Mutating a nanobody against a TfoX N-terminal domain-containing protein

The target is a TfoX N-terminal domain-containing protein from Alphaproteobacteria: MSDLMETVLIERTRELIPDDNVEQKKMFGSTCFMVNGNMLICASKRGLMARVGKDQEAEALSKPHATPCRPAGRPMPGFIRVEPEGIESDKDLKSWVDLARNYVCALPPKQAKPRKSKSGKARP

The starting nanobody, numbered sequentially along its chain: QVQLVESGGGLVQAGGSLRLSCAASGATSSIVYMTWFRQAPGKEREFVAAVRWSTGRTTYLPSVKGRFTISRDNAKNTVYLQMSSLKPEDTAVYYCGGFKSAFKLSIDDLDYWGQGTQVTVSS

The two are predicted to dock like this:
């Protein structure tokens, strides 16, 4: 570990998430925080990815250092990438956590393991 | 300008404890983060612990979390690393470091560092 940004960001984010059902998962070179099985925020050395939902996207994009998530040029509605400059202070980081929680905590839980309830049918 | 001087290293048996000290002097008001990093022979430097000077928030390498504690004494301008449950893989030269930035936190972004103190953990 030769860069503290990711480790610092993970610890800061963990402390600002008040929810009891929080899991951390390694995904796409990032540490992702899951609330009731739903992705809330991912942290890496490149900054933050916040799941704010489509209805809050315009508000989120008005904030400094925020850009749309566009993996491989493809739109990813409701997800916002935030550069490290935009989360330097705990006040700014908390505002992103709160914005993401406003959407994600209203989602149905996704904690049940996948089950094969229909024999032999695969979803394309 | 800031000077950092480490002390407290030594030889200790596995399971043992050591307390490292880092005395800071000079223009220390510019420091945003103080950190401990280490380098074992033939290995790359790695961060072990950090403390944000203004808030006291701490951050740890996952493999040392729960075993190491970084702390500060503002009156003495000193940072400590309390190490417990030491393992042979903790053997390294330990360095104290300082950052003036809140987000440029790579090892190449260090603004200040000391000469290091050797920690050797025998089995």
């Amino acid at each position: 570990m030769s860069d503290l940004m990711e480790t610092v960001l993970i610890e800061r984010t963990r402390e600002l998430i008040p929810d009891d059902n929080v899991e951390q998962k390694k995904m796409f070179g990032s540490t992702c925080f899951m609330v009731n099985g739903n992705m809330l925020i991912c942290a890496s050395k490149r900054g933050l990815m916040a799941r704010v939902g489509k209805d809050q996207e315009a508000e989120a994009l008005s904030k400094p250092h925020a850009t749309p998530c566009r993996p491989a040029g493809r739109p990813m509605p409701g997800f916002i990438r935030v550069e490290p400059e935009g989360i330097e202070s705990d006040k700014d980081l908390k505002s992103w956590v709160d914005l993401a929680r406003n959407y994600v905590c209203a989602l149905p839980p996704k904690q049940a393991k996948p089950r094969k309830s229909k024999s032999g049918k695969a979803r394309p | 300008q800031v000077q950092l001087v480490e002390s407290g290293g030594g030889l200790v048996q596995a399971g043992g404890s050591l307390r490292l000290s880092c005395a800071a002097s000079g223009a220390t008001s510019s420091i945003v983060y103080m950190t401990w990093f280490r380098q074992a022979p033939g290995k790359e430097r790695e961060f072990v612990a950090a403390v944000r000077w203004s808030t006291g928030r701490t951050t740890y390498l996952p493999s040392v979390k729960g075993r190491f504690t970084i702390s500060r004494d503002n009156a003495k301008n000193t940072v400590y690393l309390q190490m417990s449950s030491l393992k042979p893989e903790d053997t390294a030269v330990y360095y104290c470091g300082g950052f003036k930035s809140a987000f440029k936190l790579s090892i190449d972004d260090l603004d200040y560092w000391g000469q290091g103190t050797q920690v050797t953990v025998s089995s």

Every structure and outcome here comes from computational prediction, and none has been confirmed by experiment.

1. We begin with R57N+L105F+I107P. The nanobody's R57, in CDR2, forms a salt bridge with target E15, while L105 and I107, in CDR3, make backbone hydrogen bonds to target L4 and S2. Predicted affinity falls sharply, so the start remains the incumbent. The complex cannot be modelled reliably. Asparagine gives up the charge and proline lacks a backbone NH, either of which could matter.

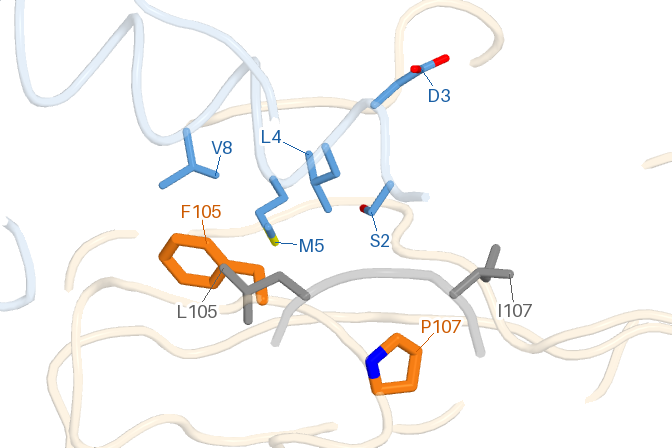
L105F and I107P near target S2, L4 and M5, with old side chains gray, new ones orange and target residues blue. Only one of the repeated predictions is pictured each time, with dashes for its possible hydrogen bonds; some don't hold up in repeat predictions, and the text doesn't count them.

2. Next comes A102L+F103S, in CDR3. A102 touches target E88, and F103 lies against target M5, P84, E85 and E88. The modelled interaction gets stronger, making this the incumbent. L102 reaches target R12 as well as E88, S103 keeps P84 and E85, and the nanobody's R52 gains a salt bridge with target D90. Shifting bulk from 103 to 102 may let the loop settle better.

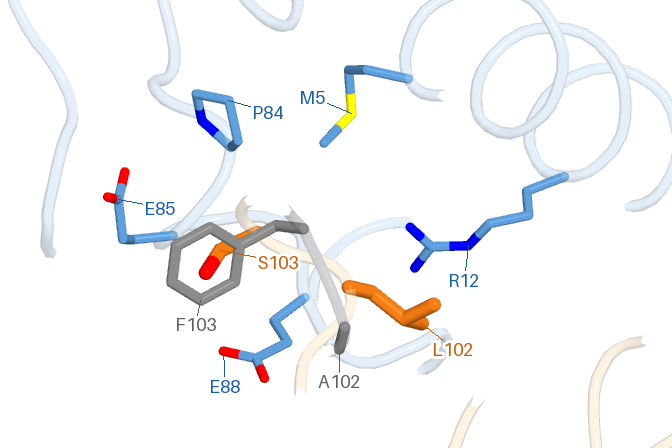
F103S and A102L beside target R12, P84, E85 and E88.

3. In S103E+K104R+L105G, S103 sits against target P84 and E85, K104 grazes E85, and L105 covers target L4, M5 and V8. This design scores far below the incumbent, with no dependable binding geometry. Glycine probably uncovers a hydrophobic patch, and glutamate may be repelled by the acidic target residues nearby.

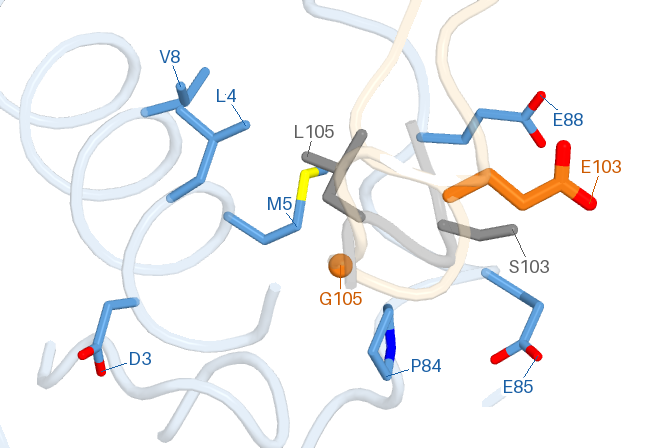
L105G and S103E near target L4, M5, V8, E85 and E88.

4. Now take Y33W+L102G+S103T+S106L. Y33, in CDR1, rests on target V8; L102 meets target R12 and E88, S103 meets P84 and E85, and S106 meets D3. The result is a large predicted loss, and the nanobody's placement becomes uncertain. Removing the leucine at 102 is a plausible cause, but the mutations cannot be separated.

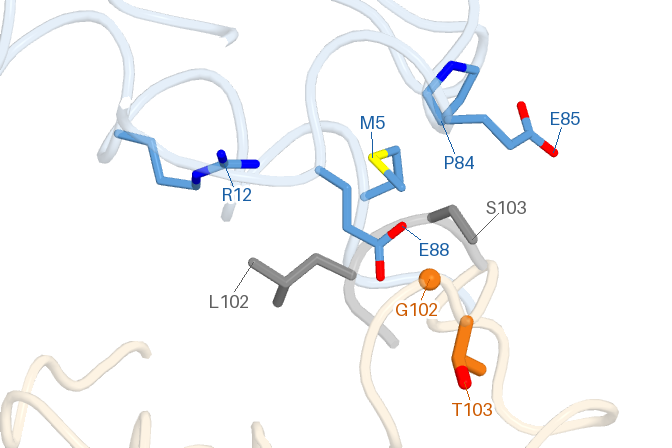
S103T and L102G, laid onto the earlier design's pose, near target R12, P84 and E88.

5. With S54D+R57K+S101R, S54 has no stable partner, R57 pairs with target E15, and S101 hydrogen-bonds to target E88. Predicted binding is improved, and all three mutations carry forward. K57 keeps the salt bridge, D54 stays unengaged, and R101 only brushes E88. That glutamate, however, gains hydrogen bonds from the nanobody's L102 backbone and from S103, including its backbone. Better anchoring of CDR3 may explain the gain.

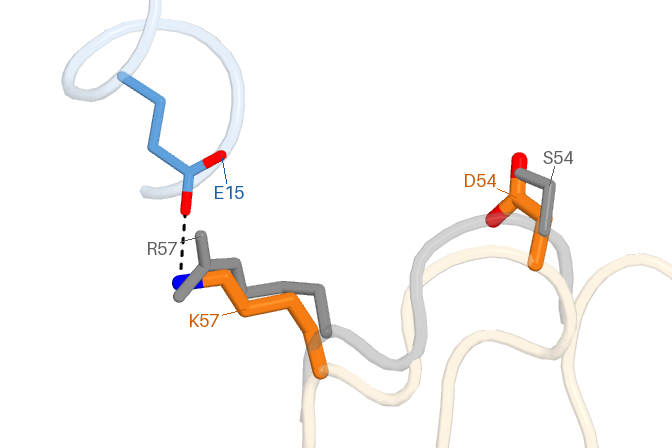
R57K and S54D, shown with target E15.

6. Consider S103H+L105M+S106R. S103 touches target P84 and hydrogen-bonds to E88, L105 covers target L4, M5 and V8, and S106 skims target D3. Predicted binding is essentially unchanged, so the incumbent stays. H103 preserves the bonds to E88, M105 covers the same patch, and R106 leans on D3. Histidine and methionine seem able to do the old residues' jobs.

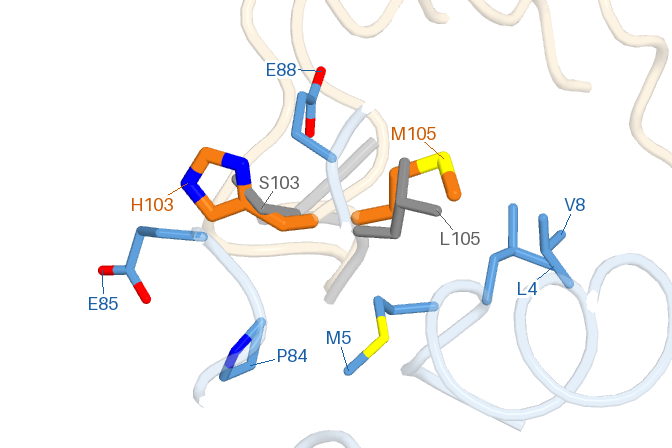
L105M and S103H among target L4, M5, V8, P84 and E88.

7. We turn to Y33L+T55I+T58A+S106W. Y33 contacts target V8, T55 has no regular partner, and T58 and S106 lightly touch target E11 and D3, respectively. Predicted affinity rises, and this design takes over as the incumbent. L33 holds V8, I55 and A58 add no contacts, and W106 spreads across target D3, M5 and K45. The nanobody's T59 gains target V8 and E11, and its framework L61 gains S2, although L105 loses its backbone bond to L4. The broad indole ring is a likely, though not isolated, contributor.

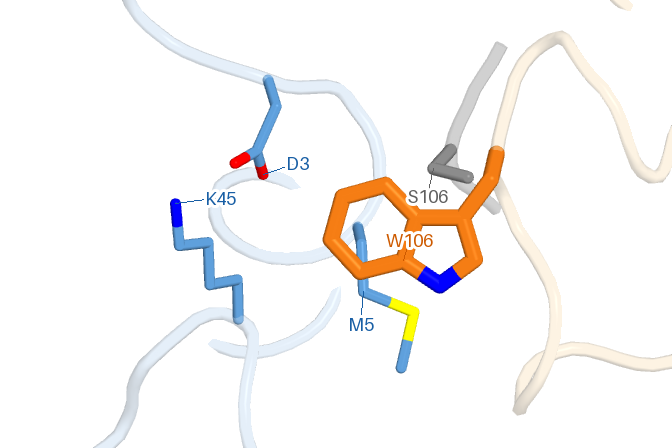
S106W with target D3, M5 and K45.

8. The next design is K100E+L102G+S103Y+W106S. K100 grazes target E88, L102 and S103 hydrogen-bond to it, and W106 covers target D3, M5 and K45. The modelled interaction gets much weaker, and no trustworthy complex emerges. Two large contacting side chains are gone and an acid is added near E88, so several causes are possible.

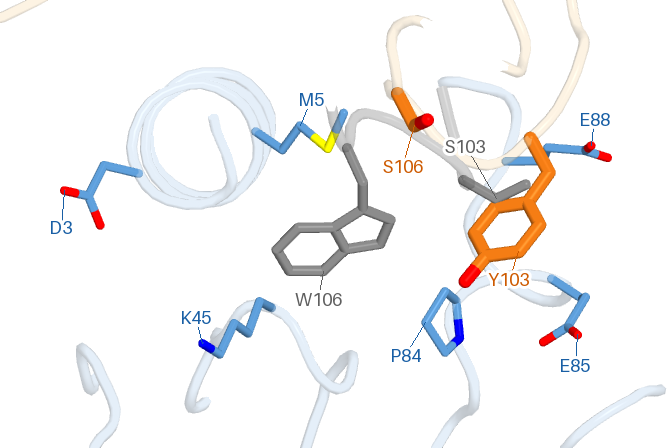
S103Y and W106S near target D3, M5, K45, P84 and E88.

9. In K100H+L105F+W106Y, K100 lies at the edge of target E88, L105 sits on target L4, M5 and V8, and W106 spans D3, M5 and K45. We get a large predicted loss. H100 has no lasting contact, F105 keeps leucine's partners, and Y106 merely brushes K45. The nanobody's L33, A50 and L61 lose target V8, L4 and S2, respectively. Tyrosine may cover too little, and the rigid phenylalanine may push neighbors away.

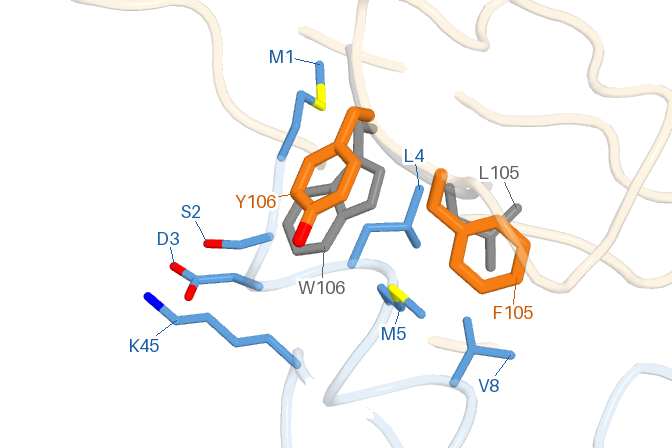
L105F and W106Y around target D3, L4, M5, V8 and K45.

10. Next is R101Y+L102H+L105M. In the incumbent, R101 forms a salt bridge with target E88, L102 lies against target R12, and L105 covers L4, M5 and V8. Predicted binding is greatly reduced, with the arrangement left unresolved. Since methionine was tolerated in design 6, suspicion falls on the lost charge at 101 or the more polar residue at 102.

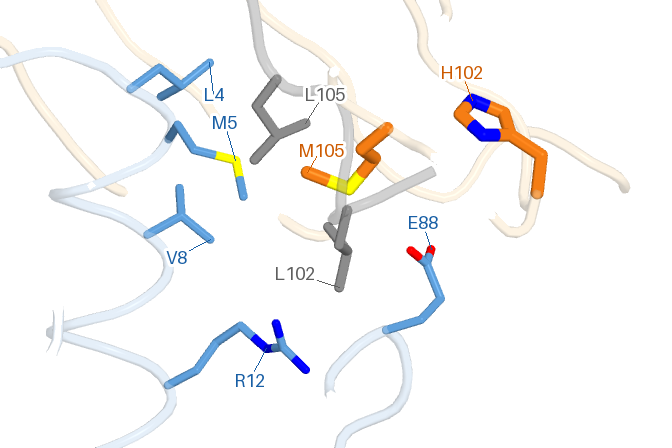
L105M and L102H, laid onto the earlier design's pose, near target L4, M5, R12 and E88.

11. L33T+L105F changes two leucines that both touch target V8, with L105 also meeting target L4 and M5. It scores far below the incumbent and yields no convincing placement. Phenylalanine at 105 again accompanies a loss, perhaps through crowding, but the shorter, more polar threonine could equally be responsible.

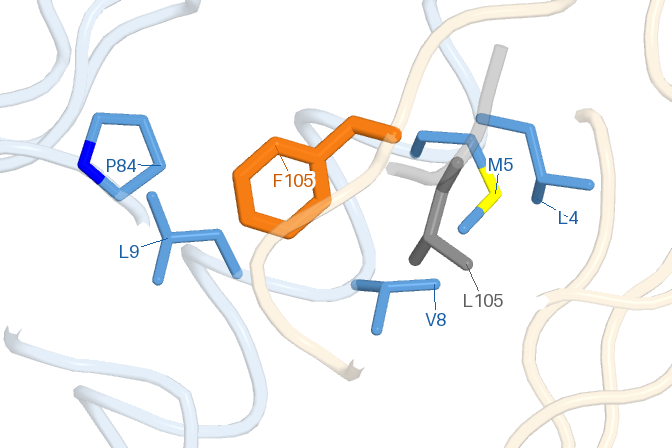
L105F beside target L4, M5, V8, L9 and P84.

12. Now for L102G+S103F+W106S. L102 touches target R12, S103 touches target P84, both bond to E88, and W106 reaches D3, M5 and K45. Predicted affinity falls steeply, and the model cannot position the nanobody with confidence. F103 and S106 were compatible with the starting pose, which casts suspicion on a flexible glycine at 102, although undoing earlier mutations may also contribute.

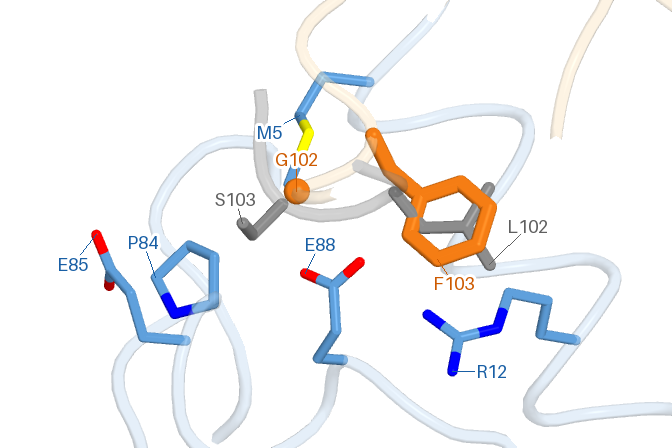
S103F and L102G, laid onto the earlier design's pose, near target R12, P84 and E88.

13. L33V+R101M alters the leucine on target V8 and the arginine paired with target E88. The modelled interaction gets far weaker. V33 no longer holds V8, and M101 touches E88 without a charge to offer. The nanobody's T59 and L61 also lose target V8 and S2. Shorter reach and the missing salt bridge probably both count.

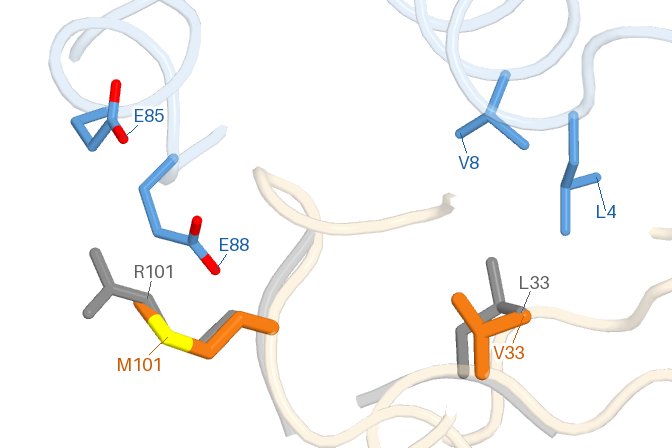
R101M and L33V with target L4, V8, E85 and E88.

14. Take L33T+K57R+T59S+L102F. L33 touches target V8, K57 pairs with target E15, T59 lies along T7, V8 and E11 and hydrogen-bonds to E11, and L102 meets R12. Here predicted binding is heavily reduced. R57 keeps the salt bridge and F102 adds V8, but T33 loses its contact and S59 only skims the target. Thinner packing against this target helix is the likely cost.

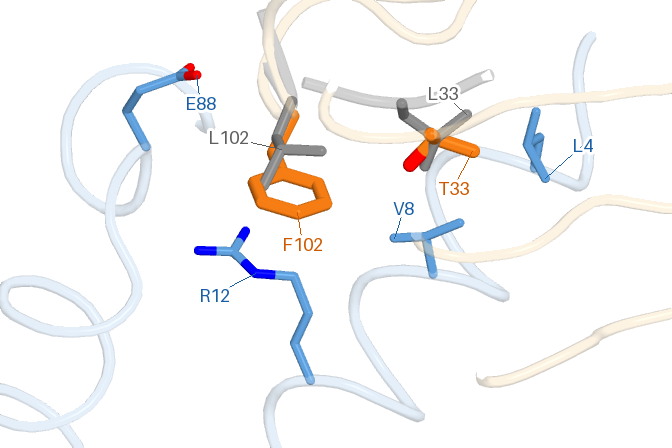
L102F and L33T near target L4, V8, R12 and E88.

15. In L33Y+R52Q, L33 rests on target V8, while R52, in CDR2, bridges to target D90 despite lying near the positive R12. The design scores far below the incumbent, without a reliable pose. Earlier incumbents accommodated Y33, so losing the salt bridge is the likelier explanation, though tyrosine may no longer fit its altered surroundings.

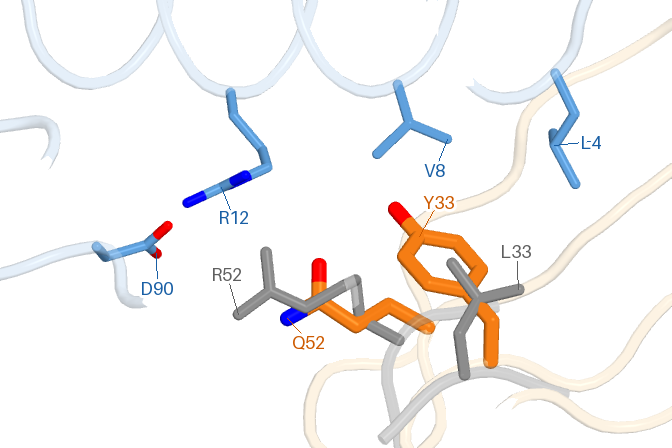
L33Y and R52Q near target V8, R12 and D90.

16. F99G+R101A trims two CDR3 residues: F99 grazes target L4, and R101 pairs with target E88. A large predicted loss follows. G99 makes no stable contact and A101 scarcely reaches E88. The nanobody's F37 gains target L4, but A50 loses it, and T59 loses V8 and its bond to E11. Besides the missing charge, removing phenylalanine may deprive the loop of support.

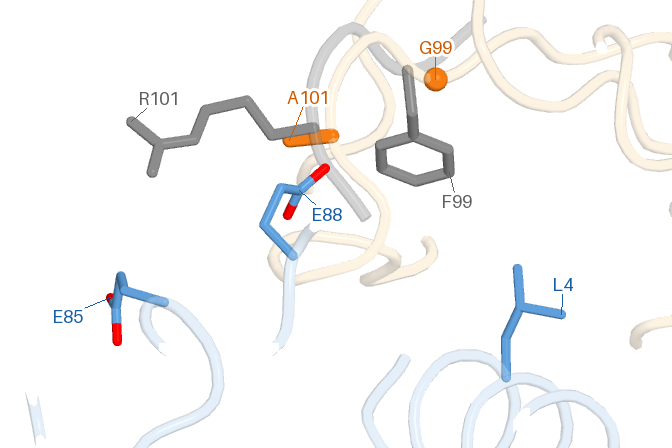
R101A and F99G with target L4, E85 and E88.

The best overall is design 7, which scores far above the start and has a confidently modelled interface. It carries Y33L+S54D+T55I+R57K+T58A+S101R+A102L+F103S+S106W: QVQLVESGGGLVQAGGSLRLSCAASGATSSIVLMTWFRQAPGKEREFVAAVRWDIGKATYLPSVKGRFTISRDNAKNTVYLQMSSLKPEDTAVYYCGGFKRLSKLWIDDLDYWGQGTQVTVSS

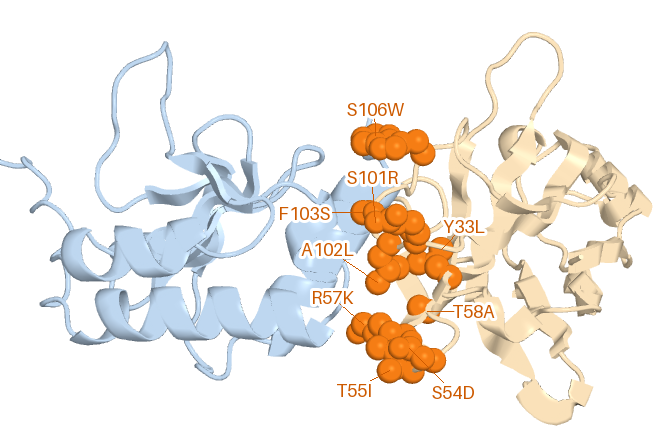
The whole final complex, with the target pale blue, the nanobody pale orange and side chains that differ from the start as orange spheres.

So what does this target want? Mutations always came in groups, so preferences at single positions are inferences. The predictions favor hydrophobic cover for the helical target residues L4, M5 and V8: leucine at nanobody positions 33 and 105, with methionine apparently acceptable at 105, supported by F47 and A50. They also favor nanobody T59 against target T7, V8 and E11, and tryptophan at 106 across target D3, M5 and K45.

Around that patch, the predictions favor positive nanobody side chains facing target acids: R52 for D90, lysine or arginine at 57 for E15, and R101 for E88. Target E88 also takes hydrogen bonds from nanobody 102 and 103, where leucine at 102 and serine or histidine at 103 fit well.

The predictions argue against removing those charges, adding acids near target E88, shortening the nanobody's side chains at 33, 59 or 106, and placing glycine at 102 or 105 or phenylalanine at 105.